Designing a minibinder against Pandoraea RusA

The site on the crossover junction endodeoxyribonuclease RusA from Pandoraea poses a mixed chemical problem. One helix presents charged arginines, then a stretch of small valines and alanines, and finally runs into a loop with exposed backbone. A binder lying along it must accommodate charge, nonpolar surface and polar main-chain atoms in close succession.

Target sequence: MKSLSLELPMPPSANRIWRNGAGRNYRSAEYMRFIRAVSVAVVAAGAPTFGDKRLEVHIRLHPATRARQDIDNRVKACLDALTHAGVMDDDSQVDVLVVDRGPVVKGGKSIVRLAVFDPAAEAVEYLMRG

Starting minibinder, 68 residues: SAEMVREMADVLARIAARADAVLDELEASGEDSPPVGELRRYLEAILEQVDRRIPSLIELMRELNAQQ

This is the structural model for those sequences.
């Protein structure tokens, strides 16, 4: 498999991954909802996997409102969910990560694209630009 | 069959969505009576069971797609 595109809910921000209760930390309900939603989307896509291949990942975030939001603090939840669903083995296999903001969408969403990263092809393209 | 696995995942997702919705309503209400606490515990146990089963469906789907 060379590439995959998934339409997902908005990932939670990093500060919403954990909750403290009864003297211990545990995963928040918001984080667990996101993990579930990603896993269901992965099943629907046929449980695709890249195994241990080197990857480029593009995350497009569509906020629910025009309120200003950081774009870099939702990456961890997104990569965790993809790893949990078995799309990749570990987030360390991501060599290129792009995060950008798309137009506002009612309810919010994200579009995640994964592709096998070929550094040799990237190096050739870079040299040809000049 | 792959269709069956998709259907099972959808059913589990719907069960989880309903449990989450009720938990959200309970949290918003602010009630903490013993019956509400017991209901919260049951709903959380349902979510735990869903979370335990979804990885098995992913693996089963992967095995099915590995067949020719």
């Amino acid at each position: 498999m060379k590439s995959l595109s998934l339409e997902l809910p908005m990932p939670p921000s990093a500060n919403r991954i954990w909750r403290n209760g009864a003297g211990r930390n545990y995963r928040s309900a918001e984080y667990m909802r996101f993990i579930r939603a990603v896993s269901v989307a992965v099943v629907a896509a046929g449980a695709p996997t890249f195994g241990d291949k080197r990857l480029e990942v593009h995350i497009r975030l569509h906020p629910a409102t025009r309120a200003r939001q950081d774009i870099d603090n939702r990456v961890k939840a997104c990569l965790d969910a993809l790893t949990h669903a078995g799309v990749m083995d570990d987030d360390s296999q991501v060599d290129v990560l792009v995060v950008d903001r798309g137009p506002v969408v009612k309810g919010g969403k994200s579009i995640v694209r994964l592709a096998v990263f070929d550094p040799a092809a990237e190096a050739v393209e870079y040299l040809m630009r000049g | 069959s792959a269709e069956m696995v998709r259907e099972m995942a959808d059913v589990l997702a719907r069960i989880a969505a309903r449990a989450d919705a009720v938990l959200d309503e309970l949290e918003a209400s602010g009630e903490d009576s013993p019956p509400v606490g017991e209901l919260r515990r049951y709903l959380e146990a349902i979510l735990e069971q869903v979370d335990r089963r979804i990885p098995s469906l992913i693996e089963l789907m992967r095995e099915l797609n590995a067949q020719q």

All structures and binding changes here are computed rather than measured, reflecting how a prediction model judges each variant's interface.

The starting binder uses two helices. On the first, R6, A9 and A13 meet target A44, V43 and V40 respectively, while A16, D20 and D24 face the target arginines R33 and R36. On the second, D51 and I54 meet target R36, I58 and M61 cover target V43, and R62 and N65 reach the target loop at G46 and A47. A script makes each variant from the parent sequence, meaning the best design so far. All substitutions are in the binder.

Variant 1. Here R6Y, D10S and D24M together lower predicted binding. Tyrosine at position 6 lies against target V43 and A44 but gives up arginine's hydrogen bond to the A44 backbone. Methionine cannot keep the salt bridge from position 24 to target R33, and binder D20 loses its bridge to target R36. Position 10 only grazes target V40 either way. The lost polar interactions plausibly outweigh the added packing.

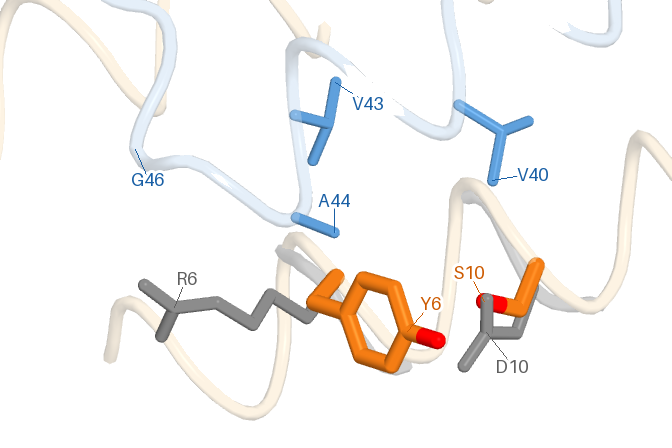
R6Y and D10S near target V40, V43 and A44, with old side chains gray, new ones orange and target residues blue. In every panel, a dashed line is a polar contact in that particular model; a bond that most other predictions lack is treated as absent in the text.

Variant 2. Swap in R6M, A9I and E27W, and the design ends up a weaker binder in the prediction. Methionine also forfeits the hydrogen bond to target A44. Isoleucine spreads from target V43 onto S39 and V40, while tryptophan merely brushes target R19, G21 and Y26. Binder D20 loses its salt bridge to target R33. Extra nonpolar bulk apparently does not repay these losses.

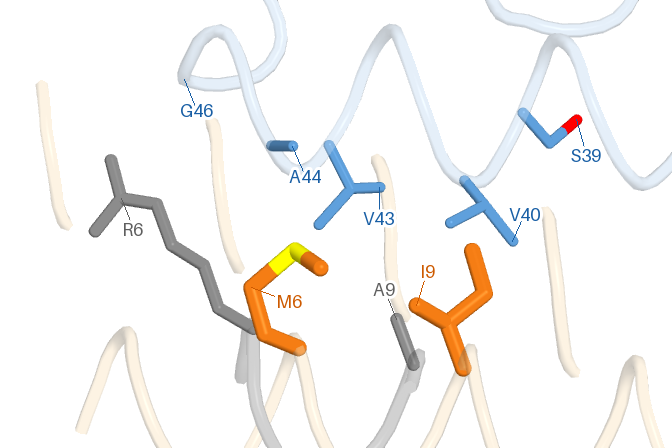
R6M and A9I beside target S39, V40, V43 and A44.

Variant 3. For D24E, E27D and R62Y, predicted binding to the target is much lower. Binder E24 keeps the salt bridge to target R33, although D20 loses its own, and position 27 still makes no lasting contact. Tyrosine preserves the packing against target A47 and T49, but its hydrogen bond goes to the backbone of G86 instead of A47. It may be a poor replacement for arginine between these loops.

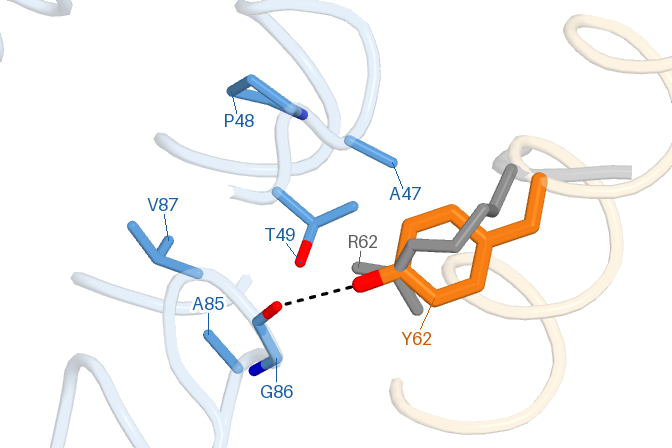
R62Y among target A47, T49 and G86.

Variant 4. D24K, M61S and R62L in the binder greatly weaken modelled binding to the target. The variant cannot be placed reliably, so only the old contacts offer clues. Lysine puts a positive charge where an acid pairs with target R33, serine removes most of the side chain covering target V43, G46 and A47, and leucine's side chain cannot donate a hydrogen bond. Any of these could contribute.

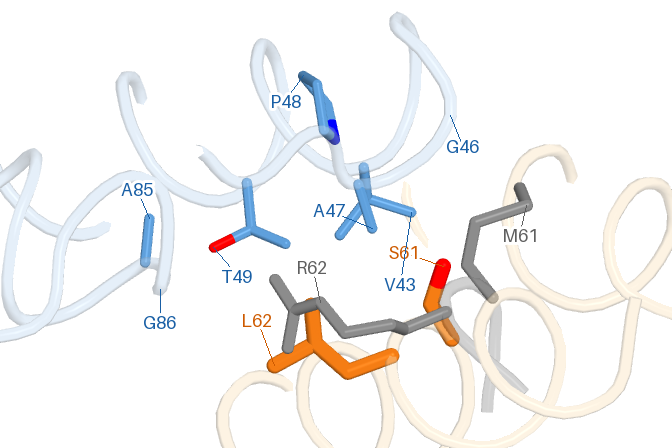
R62L and M61S with target V43, G46, A47 and T49.

Variant 5. The M61V and R62V variant is expected to bind far less strongly. Again no dependable arrangement of the complex emerges. In the parent sequence, both long side chains reach the target loop around A47. Valine is short, branches close to the backbone and is less suited to helices, so it may compromise both reach and local structure.

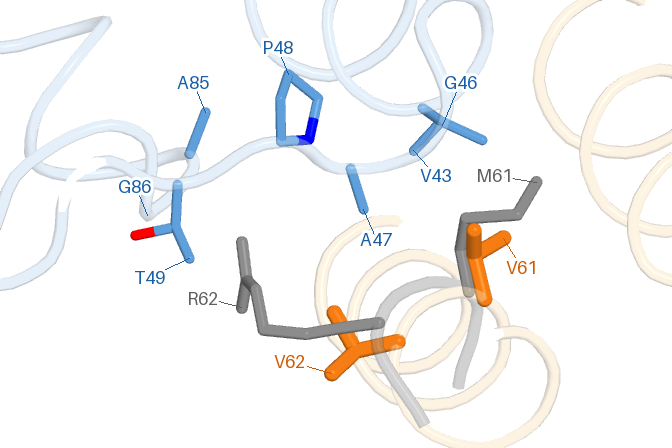
M61V and R62V with target V43, G46 and A47.

Variant 6. Following R62Y and N65Q, the modelled complex shows impaired binding. Tyrosine keeps contact with target T49 but loses both the packing and the hydrogen bond at A47. Glutamine, one carbon longer than asparagine, only skims target G46 instead of bonding to its backbone. Releasing the loop at both points is a likely explanation.

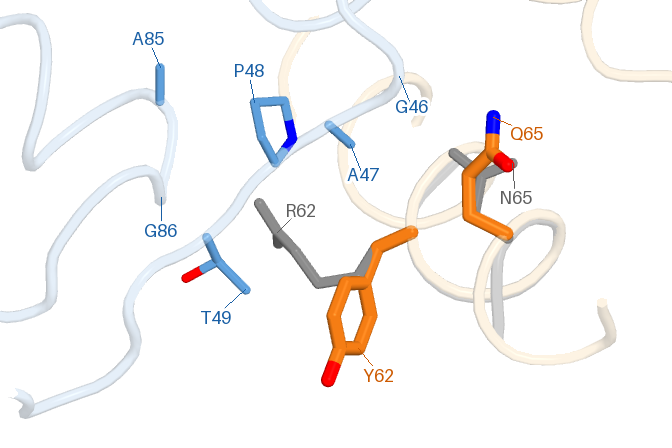
R62Y and N65Q beside target G46, A47 and T49.

Variant 7. Here D24A, L47F and R62Y sharply lower predicted binding. Phenylalanine gains packing against target R36, but alanine removes a salt bridge to target R33. Tyrosine bonds to target G86 in place of A47, and binder R6 loses its hydrogen bond to target A44. R62Y recurs in poorer variants, which casts suspicion on it without isolating its effect.

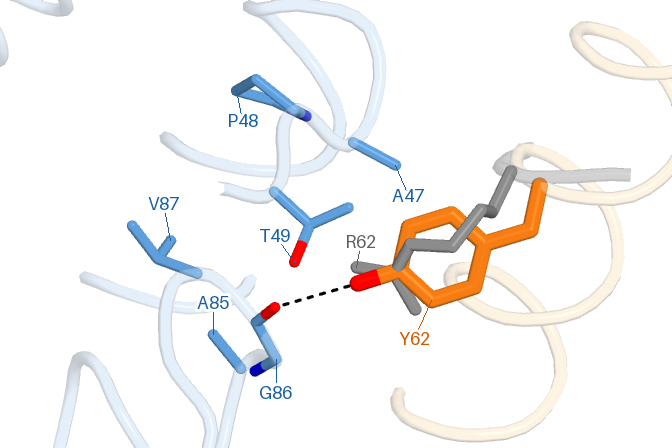
R62Y with target A47, T49, A85 and G86.

Variant 8. Swap in I58L and N65M, and the design is predicted to end up a stronger binder. Leucine keeps contact with target V43 and A85 and exchanges polar S39 for nonpolar V42, plausibly a better match. Methionine rests against target G46, replacing a hydrogen bond with packing. Binder R62 also gains a hydrogen bond to the backbone of target A85 and leaves T49. Either substitution could be responsible, and both enter the parent sequence.

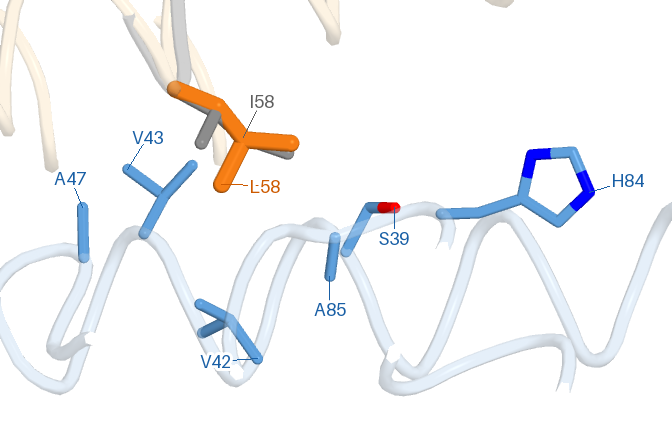
I58L among target S39, V42, V43 and A85.

Variant 9. For D10Q, D20Q and L60E, computed binding to the target is higher. Binder Q20 abandons the salt bridges to target R33 and R36 and settles against A29. Binder D24 also loses its bridge and A13 leaves target V40, while binder E27 gains a bridge to R19 on a target strand. Binder Q10 hardly meets the target, and E60 makes no lasting contact. The new pairing may help, but the contacts do not clearly explain the gain. All three substitutions are carried forward.

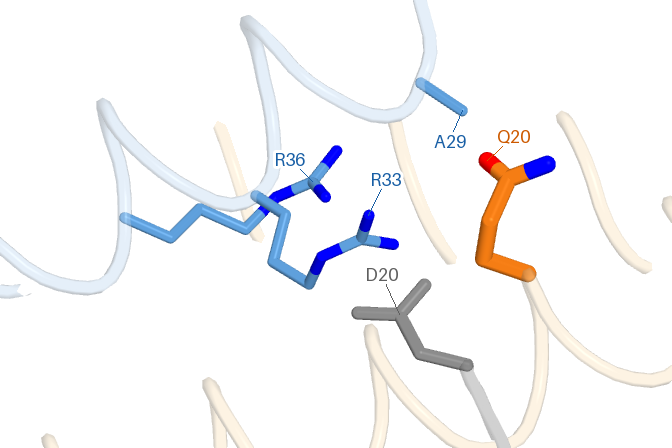
D20Q near target A29, R33 and R36.

Variant 10. P35V, L58A and M65N in the binder greatly weaken predicted binding to the target. Alanine scarcely reaches the target patch of V42, V43 and A85 that leucine covers, and binder I54 slips from target R36 to S39. Asparagine restores the hydrogen bond to target G46, and binder position 35 stays off the interface. Lost packing at position 58 seems the likeliest cause, though replacing proline could also affect the fold.

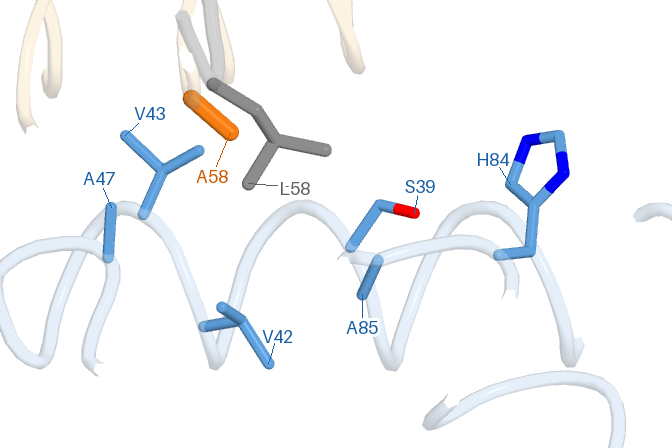
L58A facing target V42, V43, A47 and A85.

Variant 11. The I46T and I54L variant is predicted to bind far less strongly. Leucine contacts target S39 instead of R36. Contacts shift along the binder's first helix too: Q20 moves from target A29 to R33, and E27 loses target R19. Binder position 46 has no stable contact with the target, so polar threonine may act by disturbing the binder's own packing.

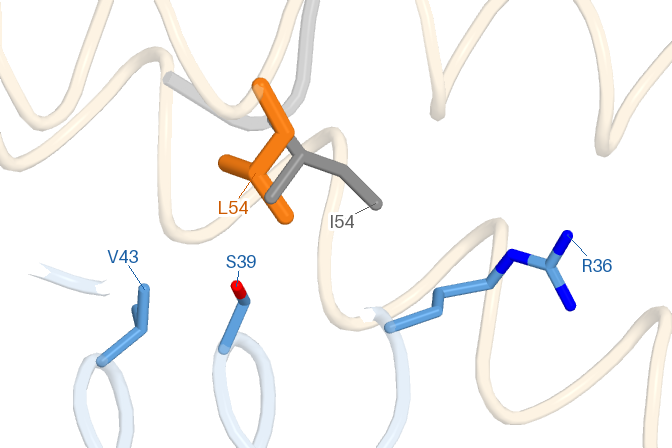
I54L beside target R36, S39 and V43.

Variant 12. Following Q10D, Q20E and I54L, the complex shows essentially unchanged predicted binding. Binder E20 forms salt bridges to target R33 and R36, binder D24 regains its bridge, and D10 sits clear of the target. Leucine now touches target R36, S39 and V40. I54L therefore seems tolerable, pointing toward I46T in the previous variant, although the added acids could be masking a cost. The parent sequence stays as it is.

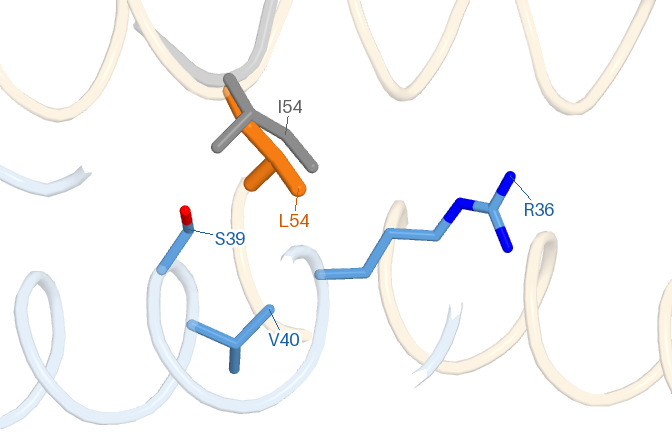
I54L beside target R36, S39 and V40.

Variant 13. Here Q20R and E27N lower computed binding by a wide margin. Arginine still lies against target A29 but brings positive charge toward an arginine-rich surface. Neutral asparagine loses the salt bridge to target R19. Both changes make the binder less negative here, so a poorer charge match is a reasonable inference.

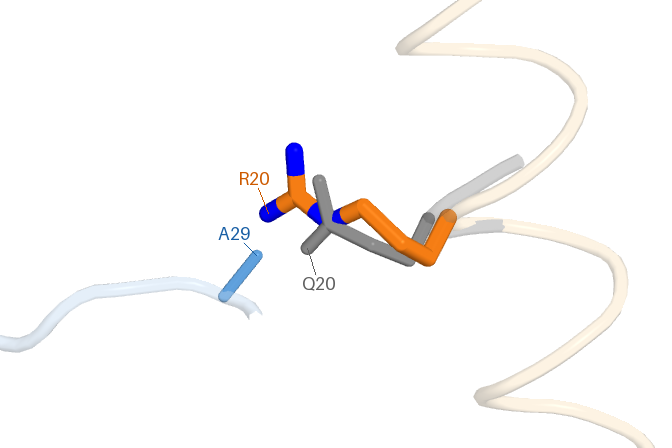
Q20R next to target A29.

Variant 14. Swap in A9V and L58M, and the modelled design ends up a much weaker binder. Both side chains keep their partners, with valine adding target V40 and methionine adding target S39. However, binder I54 loses target R36 and binder M65 loses target G46. The altered shapes may keep the helices from seating properly, so a local gain in contact can be misleading.

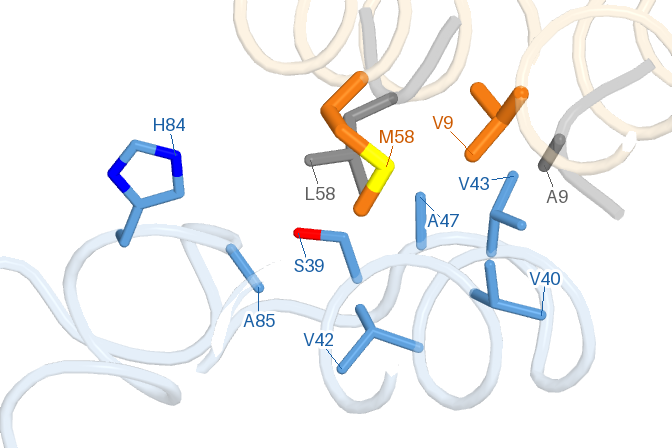
L58M and A9V around target S39, V40, V42 and V43.

Variant 15. For L47A and L58F, predicted binding to the target is far lower. No trustworthy placement is found for this variant. Phenylalanine may be too bulky for the space that leucine occupies against target V42, V43 and A85. Binder L47 only brushes target R36, but trimming it could remove support within the binder.

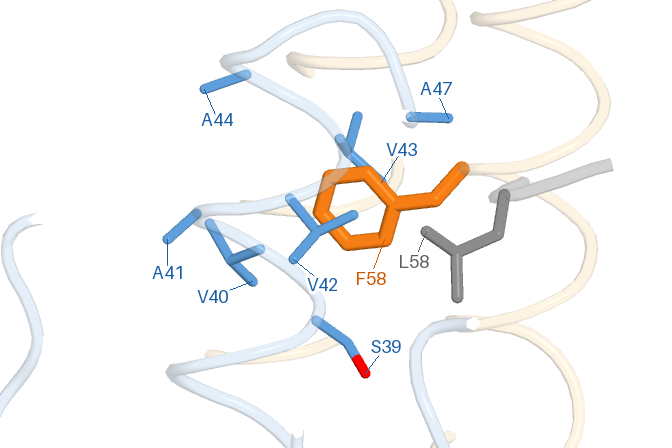
L58F near target S39, V42 and V43, with the variant overlaid on the parent's pose.

Variant 16. A9D and A16Y in the binder severely weaken expected binding to the target. The binding geometry becomes uncertain. In the parent sequence, these alanines sit against target V43 and R36 respectively. Aspartate would press a charge onto nonpolar surface, and tyrosine would need much more room than a methyl group, so either could prevent close approach.

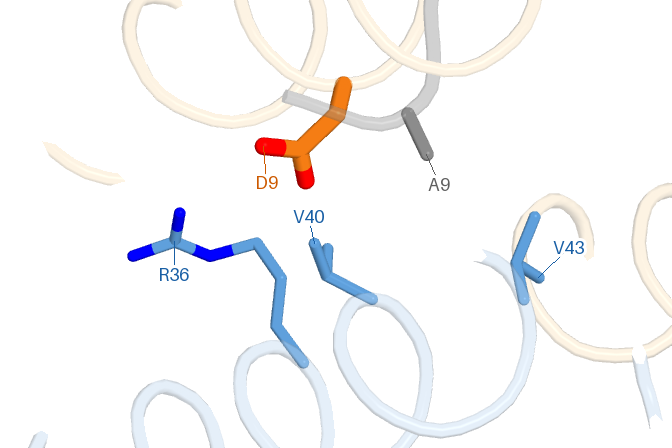
A9D with target R36, V40 and V43.

Variant 17. The R6F and R62A variant probably binds far less strongly, according to the prediction. Its position on the target is unresolved. In the parent sequence, binder R6 bonds to the backbone of target A44, and binder R62 to that of target A85. Neither new side chain can make such a bond, which may leave both helices poorly anchored.

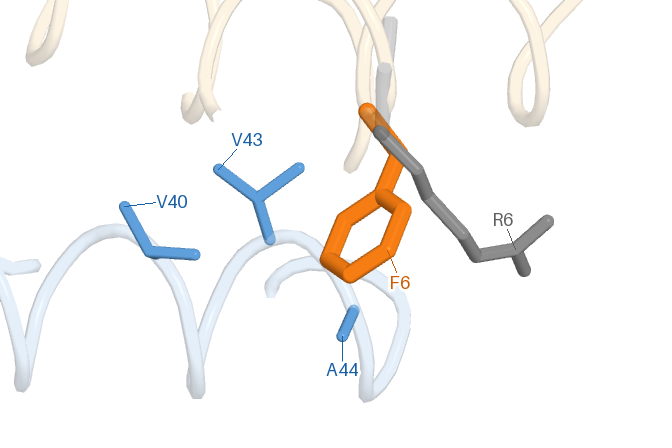
R6F near target V40, V43 and A44, with the variant overlaid on the parent's pose.

The best design overall is variant 9, which carries D10Q, D20Q, I58L, L60E and N65M. It is predicted to bind better than the starting design, and its interface is modelled with confidence.

Final sequence: SAEMVREMAQVLARIAARAQAVLDELEASGEDSPPVGELRRYLEAILEQVDRRIPSLLEEMRELMAQQ

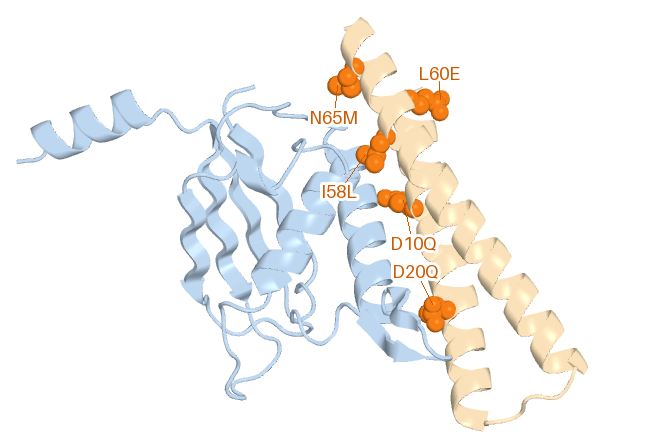
The final complex, with the target pale blue, the binder pale orange and side chains that differ from the start as orange spheres.

The predictions favor a closely fitted nonpolar center around target V43. On the binder, this means alanine at position 9, leucine at 58 and methionine at 61, with M65 extending the packing to target G46. Arginines at binder positions 6 and 62 add hydrogen bonds to the target backbone, and every variant replacing either fares worse. Because substitutions come in groups, these individual preferences remain inferences.

Toward the target's arginines, the predictions favor small A16, nonpolar I54 and acidic D51 around target R36, and an acid at binder position 27 to pair with target R19. Binder position 20 can carry glutamine or glutamate, and more salt bridges do not automatically improve predicted binding. The changes to avoid are positive charge facing those arginines, added bulk or charge at binder positions 9 and 16, a tiny or aromatic residue at 58, and shortened side chains at 61 and 62.